Mutational analysis of a minibinder against an Oppiidae MD-2-related protein

The target is an MD-2-related lipid-recognition domain-containing protein from Oppiidae.

Target sequence: MYRLMCLAVLVAFVSAKGLPYKDCAHHEVTDFEITGCTTNPCTLHKGSNITVTVEFVANQDSATAELDLIAKIGELELPIPAPDKNACHFMKCPLKKGETHKLVYPATIPAAAPTIEADVTAKLKGEHGDLVCGTVHGDIQD

Starting minibinder: PPSQEEEEEYYEEMYEIYSSALDAALKAAKDGDDDDEETLKTAKIVAAFAKFMLEQIEEMRRRQQQ

Computed backbone of the complex, before any changes:
Amino acid sequence: MYRLMCLAVLVAFVSAKGLPYKDCAHHEVTDFEITGCTTNPCTLHKGSNITVTVEFVANQDSATAELDLIAKIGELELPIPAPDKNACHFMKCPLKKGETHKLVYPATIPAAAPTIEADVTAKLKGEHGDLVCGTVHGDIQD
Amino acid sequence: PPSQEEEEEYYEEMYEIYSSALDAALKAAKDGDDDDEETLKTAKIVAAFAKFMLEQIEEMRRRQQQ
Repeated sequence: MYRLMCLAVLVAFVSAKGLPYKDCAHHEVTDFEITGCTTNPCTLHKGSNITVTVEFVANQDSATAELDLIAKIGELELPIPAPDKNACHFMKCPLKKGETHKLVYPATIPAAAPTIEADVTAKLKGEHGDLVCGTVHGDIQD
Repeated sequence: PPSQEEEEEYYEEMYEIYSSALDAALKAAKDGDDDDEETLKTAKIVAAFAKFMLEQIEEMRRRQQQ
């Protein structure tokens, strides 16, 4: 029991790279980074260029990967249209079950965006179900 | 890849969602005589976000048609 606790702690340190987030799938993500973020809540600035980087272990074989974004503001959930939902433009597809894949998604925070806080849930969907799912509390400011 | 018609249907659905959210938020902000400050603040934030998103959706549709 004592040794199992120590191993679990060591695995958590190795697996906890990058920005903290709330997992809503089965812990497929091994590294998660957003430019300008070191904490969750994550503060981003209007007009800035960011890159979202996700390393994950594919839980399925899939020729496709679709990005799905939901914002929650208070009790209201709203779908966010991604500029490009085809995640295969930002990583190598097809995905092979058990292999590590790296998604690198560049984005710009629009200068005209309002100041807002929201929980953002991102899913990556493959042919056979969710590949990853994570929630981060976003805070867009000047 | 999705057809041009499928993409247009997606943007129309998104526009309807955000139009409805805007109408509801504006109504909540107007009818908030006995609402607490947090409820009114949330309604104003949702209205601002929905207005912004409607503008972004319209711009995305125009770019798809070029």

None of these binders has been made or tested, and all structures and binding effects are computed predictions.

The first candidate, Met14Tyr + Tyr18Asp + Val46Met + Met53Phe, is predicted to bind far less strongly than the starting design, which remains the template. In that template, binder residues Met14 and Met53 meet the target's Pro81 from the first and second helices, respectively. Tyr18 rests on target Leu78 and hydrogen-bonds to the Pro79 backbone, while Val46 contacts target Ile73 and Leu76. The candidate cannot be placed reliably, but crowding around Pro81 and a charge beside Leu78 are plausible causes.

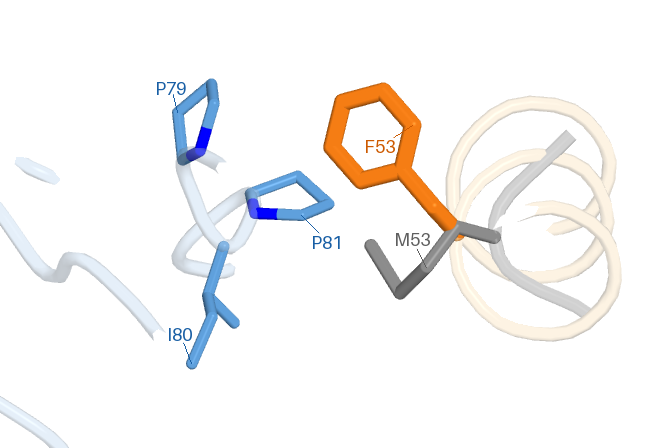
Met53Phe beside target Pro79, Ile80 and Pro81, with the old side chain gray, the new one orange and target residues blue. Here and below, any dashes link polar atoms that lie close in one sampled model; the text goes by what most predictions agree on, which may be fewer bonds.

Tyr10Glu + Met14Trp + Ile45Phe + Ala48Tyr brings a large loss in predicted affinity. The template's Tyr10 and Met14 lie against target Pro81, Ile45 meets target Ile116, and Ala48 grazes target Pro114. No dependable complex emerges. Glutamate is a poor substitute for an aromatic face against proline, and the other mutations add bulk where space may be limited.

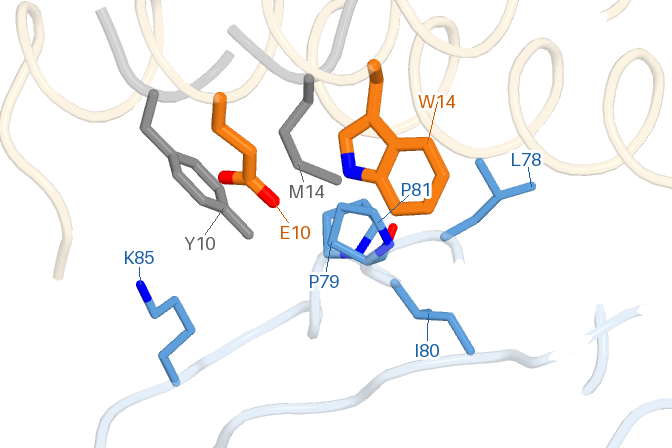
Met14Trp and Tyr10Glu, overlaid on the template's pose, near target Pro79, Pro81 and Lys85.

With Tyr10His + Ile45Pro + Phe49Gly + Phe52Tyr, predicted affinity falls steeply. The template's Phe49 reaches the target's Ile73, Leu78 and Ile116, and Phe52 covers its Pro110, Ala112, Ala113 and Pro114 loop. The candidate's position is uncertain. Glycine removes a central hydrophobic side chain, and both it and proline tend to destabilize helices, so the damage may extend to the fold.

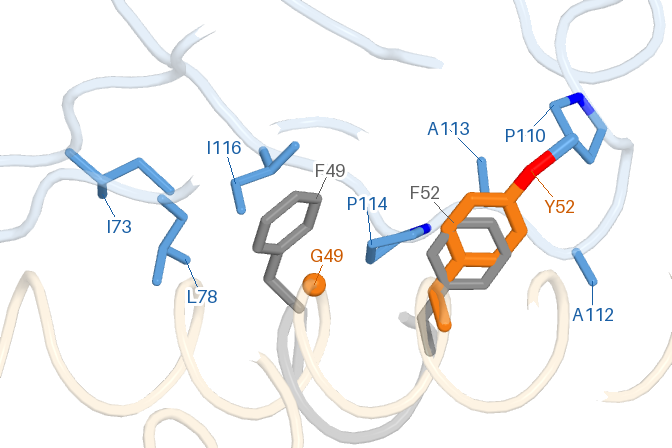
Phe52Tyr and Phe49Gly with target Ile73, Leu78, Pro110, Pro114 and Ile116.

The binder with Met14Ser + Tyr18Leu + Arg63Glu + Gln64Leu should bind about as avidly as the template, which is retained. Ser14 keeps target Pro79 but releases Pro81, and Leu18 trades the Leu78 contact and backbone hydrogen bond for nonpolar contact with Pro79. Positions 63 and 64 stay off the interface. New contacts may compensate: binder Tyr10 hydrogen-bonds to the Ala82 backbone, Ile45 reaches Ile73, and Phe49 reaches Ala71.

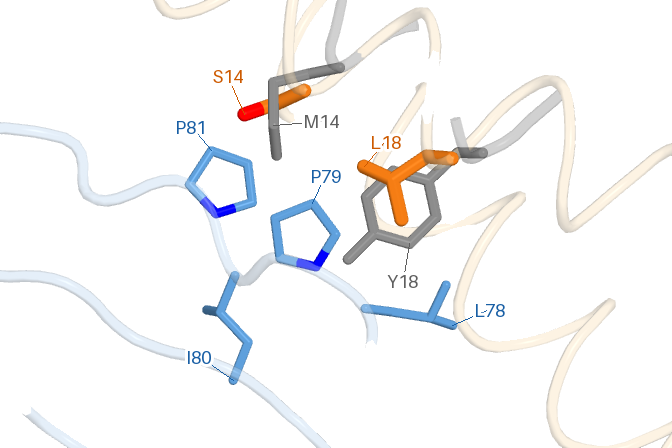
Tyr18Leu and Met14Ser along target Leu78 to Pro81.

Pro2Asn + Glu7Gln + Met14Asn is predicted to bind about as strongly as the template and is not adopted. Asn2 lies away from the target, Gln7 just brushes target Pro83, and Asn14 retains Pro81 while losing Pro79. The binder's Tyr10 again bonds to the Ala82 backbone. Position 14 thus appears to accept a small polar residue in place of methionine.

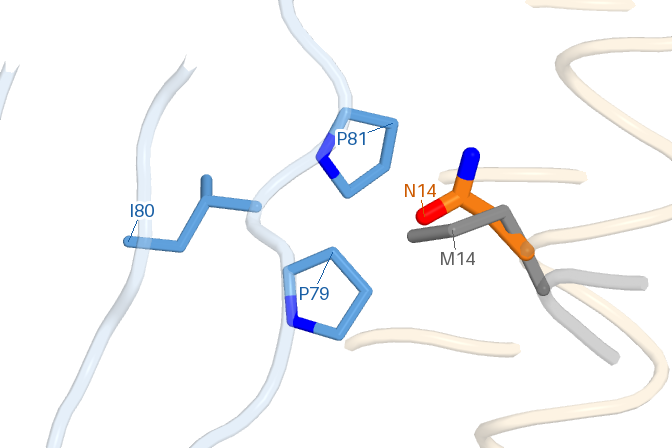
Met14Asn beside target Pro79, Ile80 and Pro81.

Ile17Thr + Val46Tyr + Phe49Ile shows a loss in computed affinity. Thr17 preserves the contact with target Pro79, and Tyr46 adds Leu78 and a hydrogen bond to the Ile73 backbone. Ile49, however, only skims Ile73, Pro114 and Ile116, where phenylalanine was well seated. Losing that ring probably outweighs the additions, which again include the bond from binder Tyr10 to target Ala82.

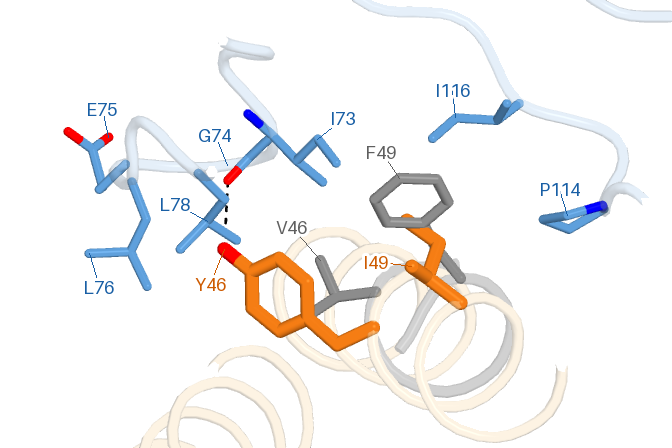
Val46Tyr and Phe49Ile among target Ile73, Leu76, Leu78, Pro114 and Ile116.

With Tyr10Phe + Ala21Leu + Phe52Gln + Met53Arg, modelled affinity drops sharply. No trustworthy binding geometry is found. Glutamine and arginine replace the nonpolar groups that cover the target's Pro110 to Pro114 loop and Pro81, surfaces with little to offer polar side chains. Tyr10 also loses its hydroxyl, and leucine enlarges binder position 21 beside target Leu76 and Leu78.

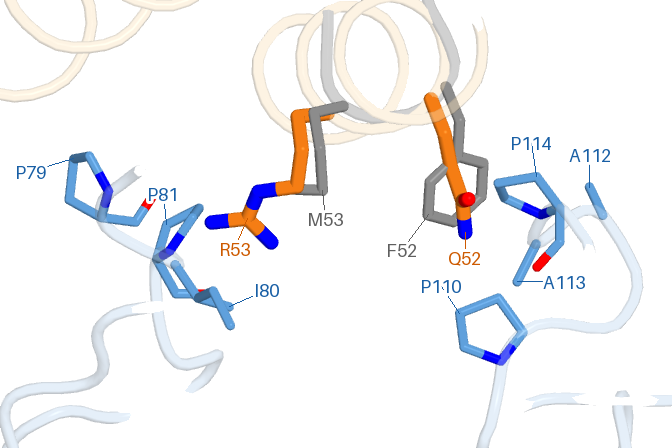
Phe52Gln and Met53Arg, overlaid on the template's pose, with target Pro81, Pro110 and Pro114.

The binder with Tyr18Glu + Ala21Gly + Phe49Lys + Phe52Leu should bind far less avidly than the template. Its placement is unresolved. Charges replace the rings of binder Tyr18 and Phe49, both of which contact target Leu78, and burying them there would probably be costly. The other mutations shrink the side chains facing Leu76 and the Pro114 loop.

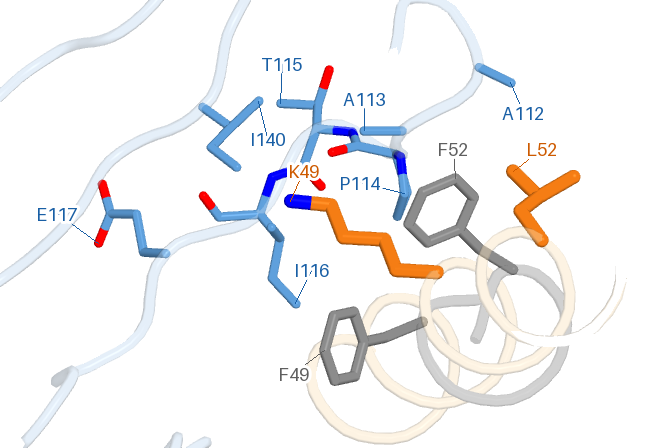
Phe49Lys and Phe52Leu, overlaid on the template's pose, near target Ala112, Pro114 and Ile116.

Pro2Asn + Tyr18Leu + Val46Ile is predicted to bind more strongly and becomes the template. Leu18 gives up the backbone hydrogen bond but lies against both Leu78 and Pro79 of the target. Ile46 keeps Ile73 and Leu76 with a slightly larger side chain, and Asn2 remains clear of the target. Elsewhere, binder Tyr10 bonds to the Ala82 backbone, Met14 gains Ile80, and Ile45 gains Ile73. A better aliphatic fit to the strands is a reasonable inference, although Pro2Asn and Tyr18Leu each appeared earlier in neutral combinations, and no mutation is isolated.

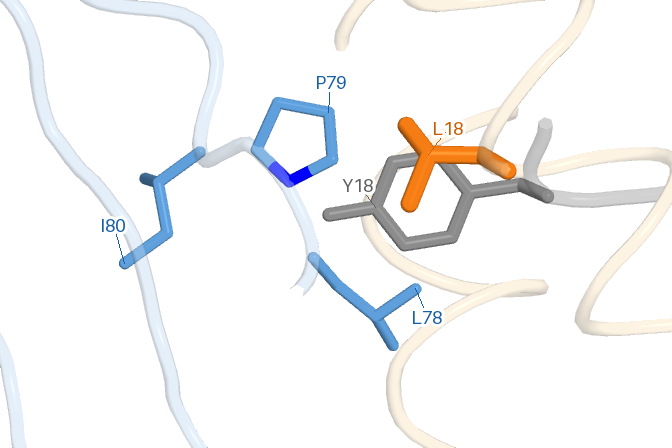
Tyr18Leu against target Leu78, Pro79 and Ile80.

Leu18Ile + Phe49Met + Gln56Lys + Ile57Val produces a large loss in predicted affinity. In the new template, Phe49 nestles among target Ala71, Ile73, Leu78, Ile80 and Ile116, Leu18 covers Leu78 and Pro79, and Gln56 and Ile57 border Pro81. The candidate has no credible bound arrangement. Three of its mutations conserve hydrophobicity, which suggests that shape matters too, though the added charge at 56 could contribute.

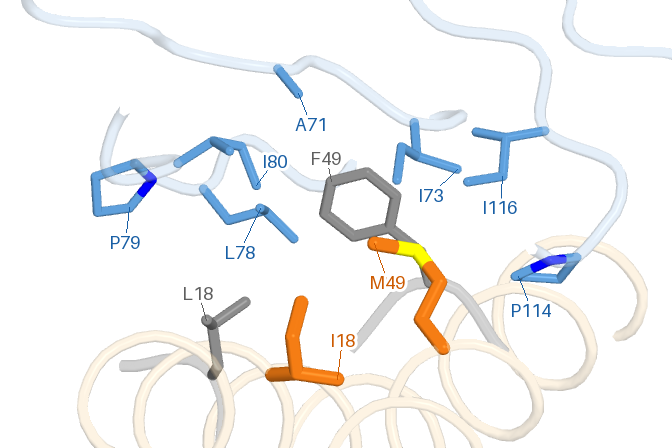
Phe49Met and Leu18Ile with target Ala71, Ile73, Leu78, Pro79 and Ile116.

With Asn2His + Ile17Tyr + Ile45Tyr + Phe49Lys, expected affinity falls a long way. The model cannot settle on a complex. Lysine again replaces the binder's central phenylalanine, a likely liability, while tyrosines may crowd target Pro79 from position 17 and Ile73 and Ile116 from position 45. Position 2 has no contact to lose.

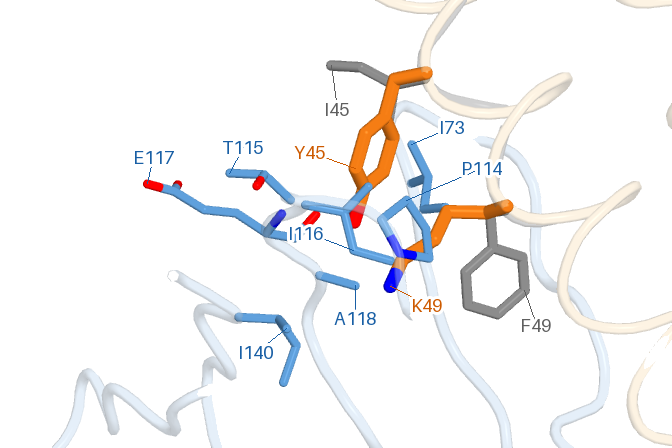
Phe49Lys and Ile45Tyr, overlaid on the template's pose, near target Ile73, Pro114 and Ile116.

The binder with Ala21Lys + Ile45Leu + Ala48Leu + Phe52Leu should bind much less avidly than the template. Its contacts cannot be assigned with confidence. Lysine introduces length and charge where Ala21 sits against target Leu78. Near target Pro114, a larger residue at 48 apparently fails to make up for the ring removed from 52.

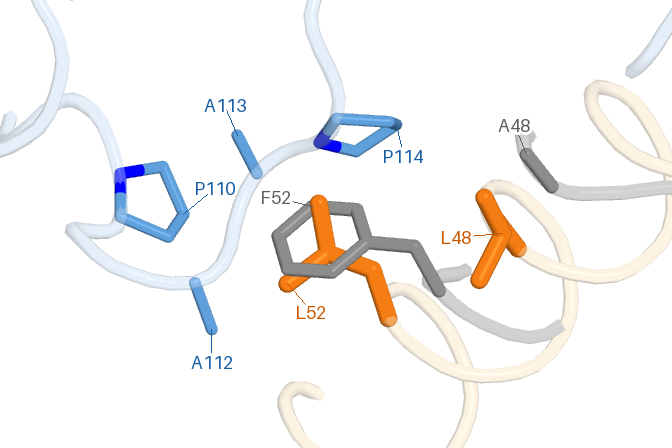
Phe52Leu and Ala48Leu beside target Pro110, Ala112, Ala113 and Pro114.

Asn2Pro + Leu18Phe + Lys44Ala + Gln56Phe is predicted to bind far less strongly than the template. Phe18 still meets target Leu78 and Pro79, but Phe56 loses glutamine's light touch on Pro81 and Pro110, and positions 2 and 44 make no lasting contact. Binder Thr42 gains Ile73, whereas Tyr10 loses Lys85 and its Ala82 hydrogen bond, and Met14 loses Ile80. This suggests a shift of the first helix, although the contacts only partly explain so large an effect.

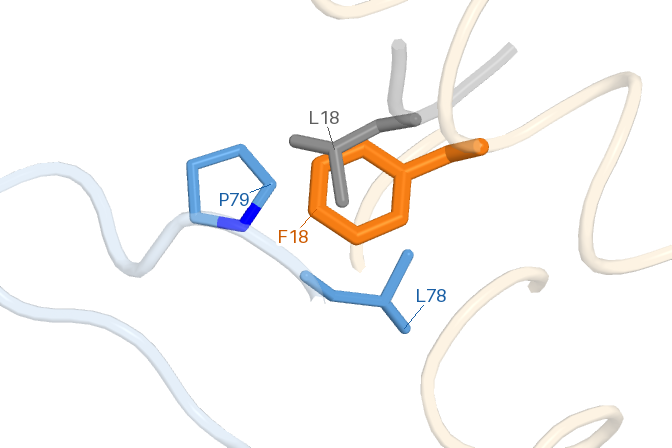
Leu18Phe against target Leu78 and Pro79.

Glu7Gln + Tyr11Phe + Met14Asn + Thr42Ile yields a gain in predicted affinity and becomes the template. Where Glu7 made no stable contact, Gln7 hydrogen-bonds to the target backbone at Ala82, Pro83 and Lys85 and lies against Asp84. Its neutral amide can donate to backbone carbonyls and avoids repulsion from aspartate. Phe11 grazes Ala82 and Pro83, Asn14 keeps only Pro79, and Ile42 makes no persistent contact. Target Pro81 gains binder Tyr10 and Leu18 but loses Met60. Since Glu7Gln and Met14Asn appeared together earlier without benefit, any contribution from them probably depends on the surrounding residues.

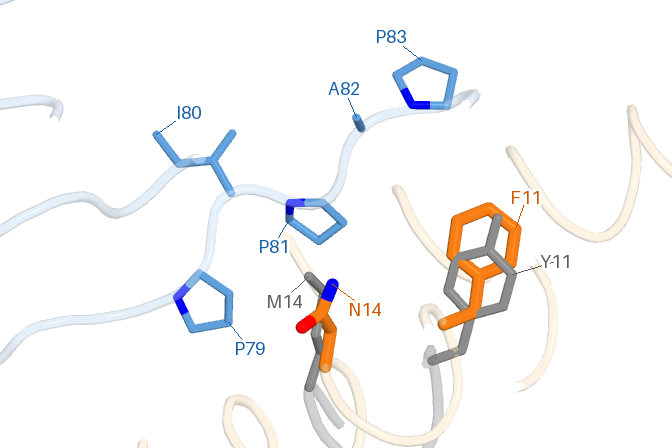
Met14Asn and Tyr11Phe along target Pro79 to Pro83.

With Asp23Glu + Asp34Glu + Gln65Asn, predicted affinity stays about where it was, and the template is kept. These binder positions, in the first helix, connecting loop and second helix, do not engage the target before or after mutation. Each exchange also conserves charge, consistent with the neutral outcome.

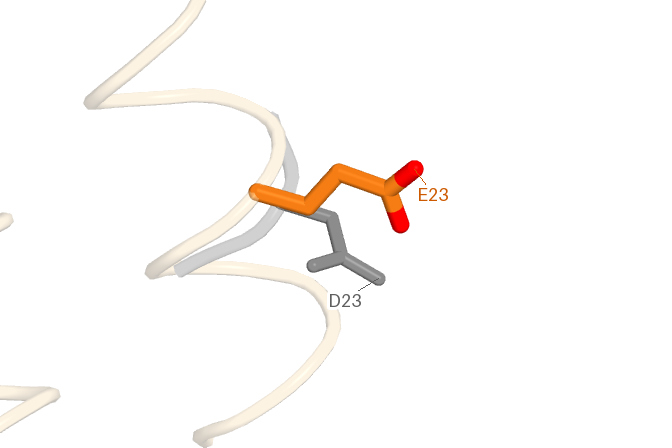
Asp23Glu, with no target residue close enough to be drawn.

The binder with Phe11Tyr + Ile45Leu + Phe52Leu + Gln56Met should bind far less avidly than the template. Leu52 retains target Ala112 and Ala113 but loses Pro110 and Pro114, suggesting that leucine cannot span the loop as the ring does. Met56 loosens from Pro110, Leu45 only brushes Ile73 and Ile116, and Tyr11 merely grazes Pro83. Binder Gln7 also loses its hydrogen bond to Ala82, so the weakening involves both helices.

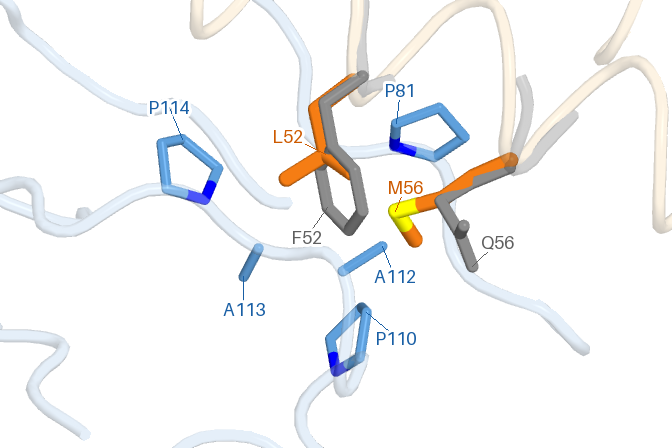
Phe52Leu and Gln56Met with target Pro81, Pro110, Ala112, Ala113 and Pro114.

Ala24Gly + Ile45Ala + Gln64Leu is predicted to bind about as strongly as the template and is not carried forward. Positions 24 and 64 remain outside the interface. Ala45 is left in marginal contact with target Ile73 and Ile116, while binder Asn14 gains Pro81. Ile45 therefore seems dispensable, and the similar loosening with Leu45 is unlikely to explain the preceding loss alone.

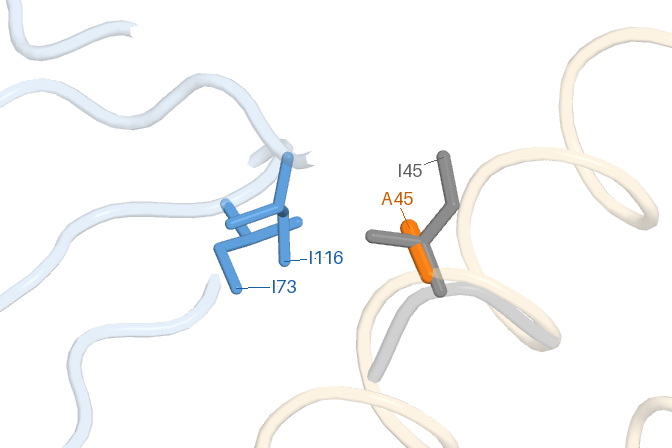
Ile45Ala beside target Ile73 and Ile116.

The best design overall is the template carrying Pro2Asn + Glu7Gln + Tyr11Phe + Met14Asn + Tyr18Leu + Thr42Ile + Val46Ile. It has a confidently modelled interface and is predicted to bind far more strongly than the starting design.

Final sequence: PNSQEEQEEYFEENYEILSSALDAALKAAKDGDDDDEETLKIAKIIAAFAKFMLEQIEEMRRRQQQ

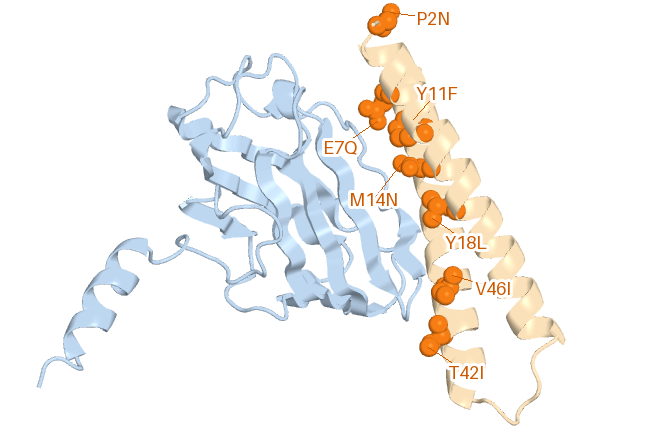
The final complex, with the target pale blue, the binder pale orange and side chains that differ from the start as orange spheres.

For this target, the predictions favor a largely nonpolar face built around two phenylalanines. Binder Phe49 sits among the target's strand residues Ala71, Ile73, Leu78 and Ile116, and Phe52 spans the Pro110 to Pro114 loop. Every candidate replacing either fares worse, although always with other mutations present. Around them, the preference is for aliphatic side chains: Leu18 and Ile17 at target Pro79, a small Ala21 at Leu78, Ile46 at Ile73 and Leu76, and Met53 and Ile57 at Pro81. Along the target's Ala82 to Lys85 loop, the favored residues are Gln7 and Tyr10, which hydrogen-bond to the backbone.

Binder position 14 tolerates small polar residues and position 45 tolerates alanine, whereas aromatic residues at either appear only in much poorer candidates. The predictions also argue against charges at 18, 21, 49 and 53, extra bulk at 48, and replacing Tyr10 or Gln56, with the same caution about combined mutations. Conservative changes away from the interface offer no predicted benefit.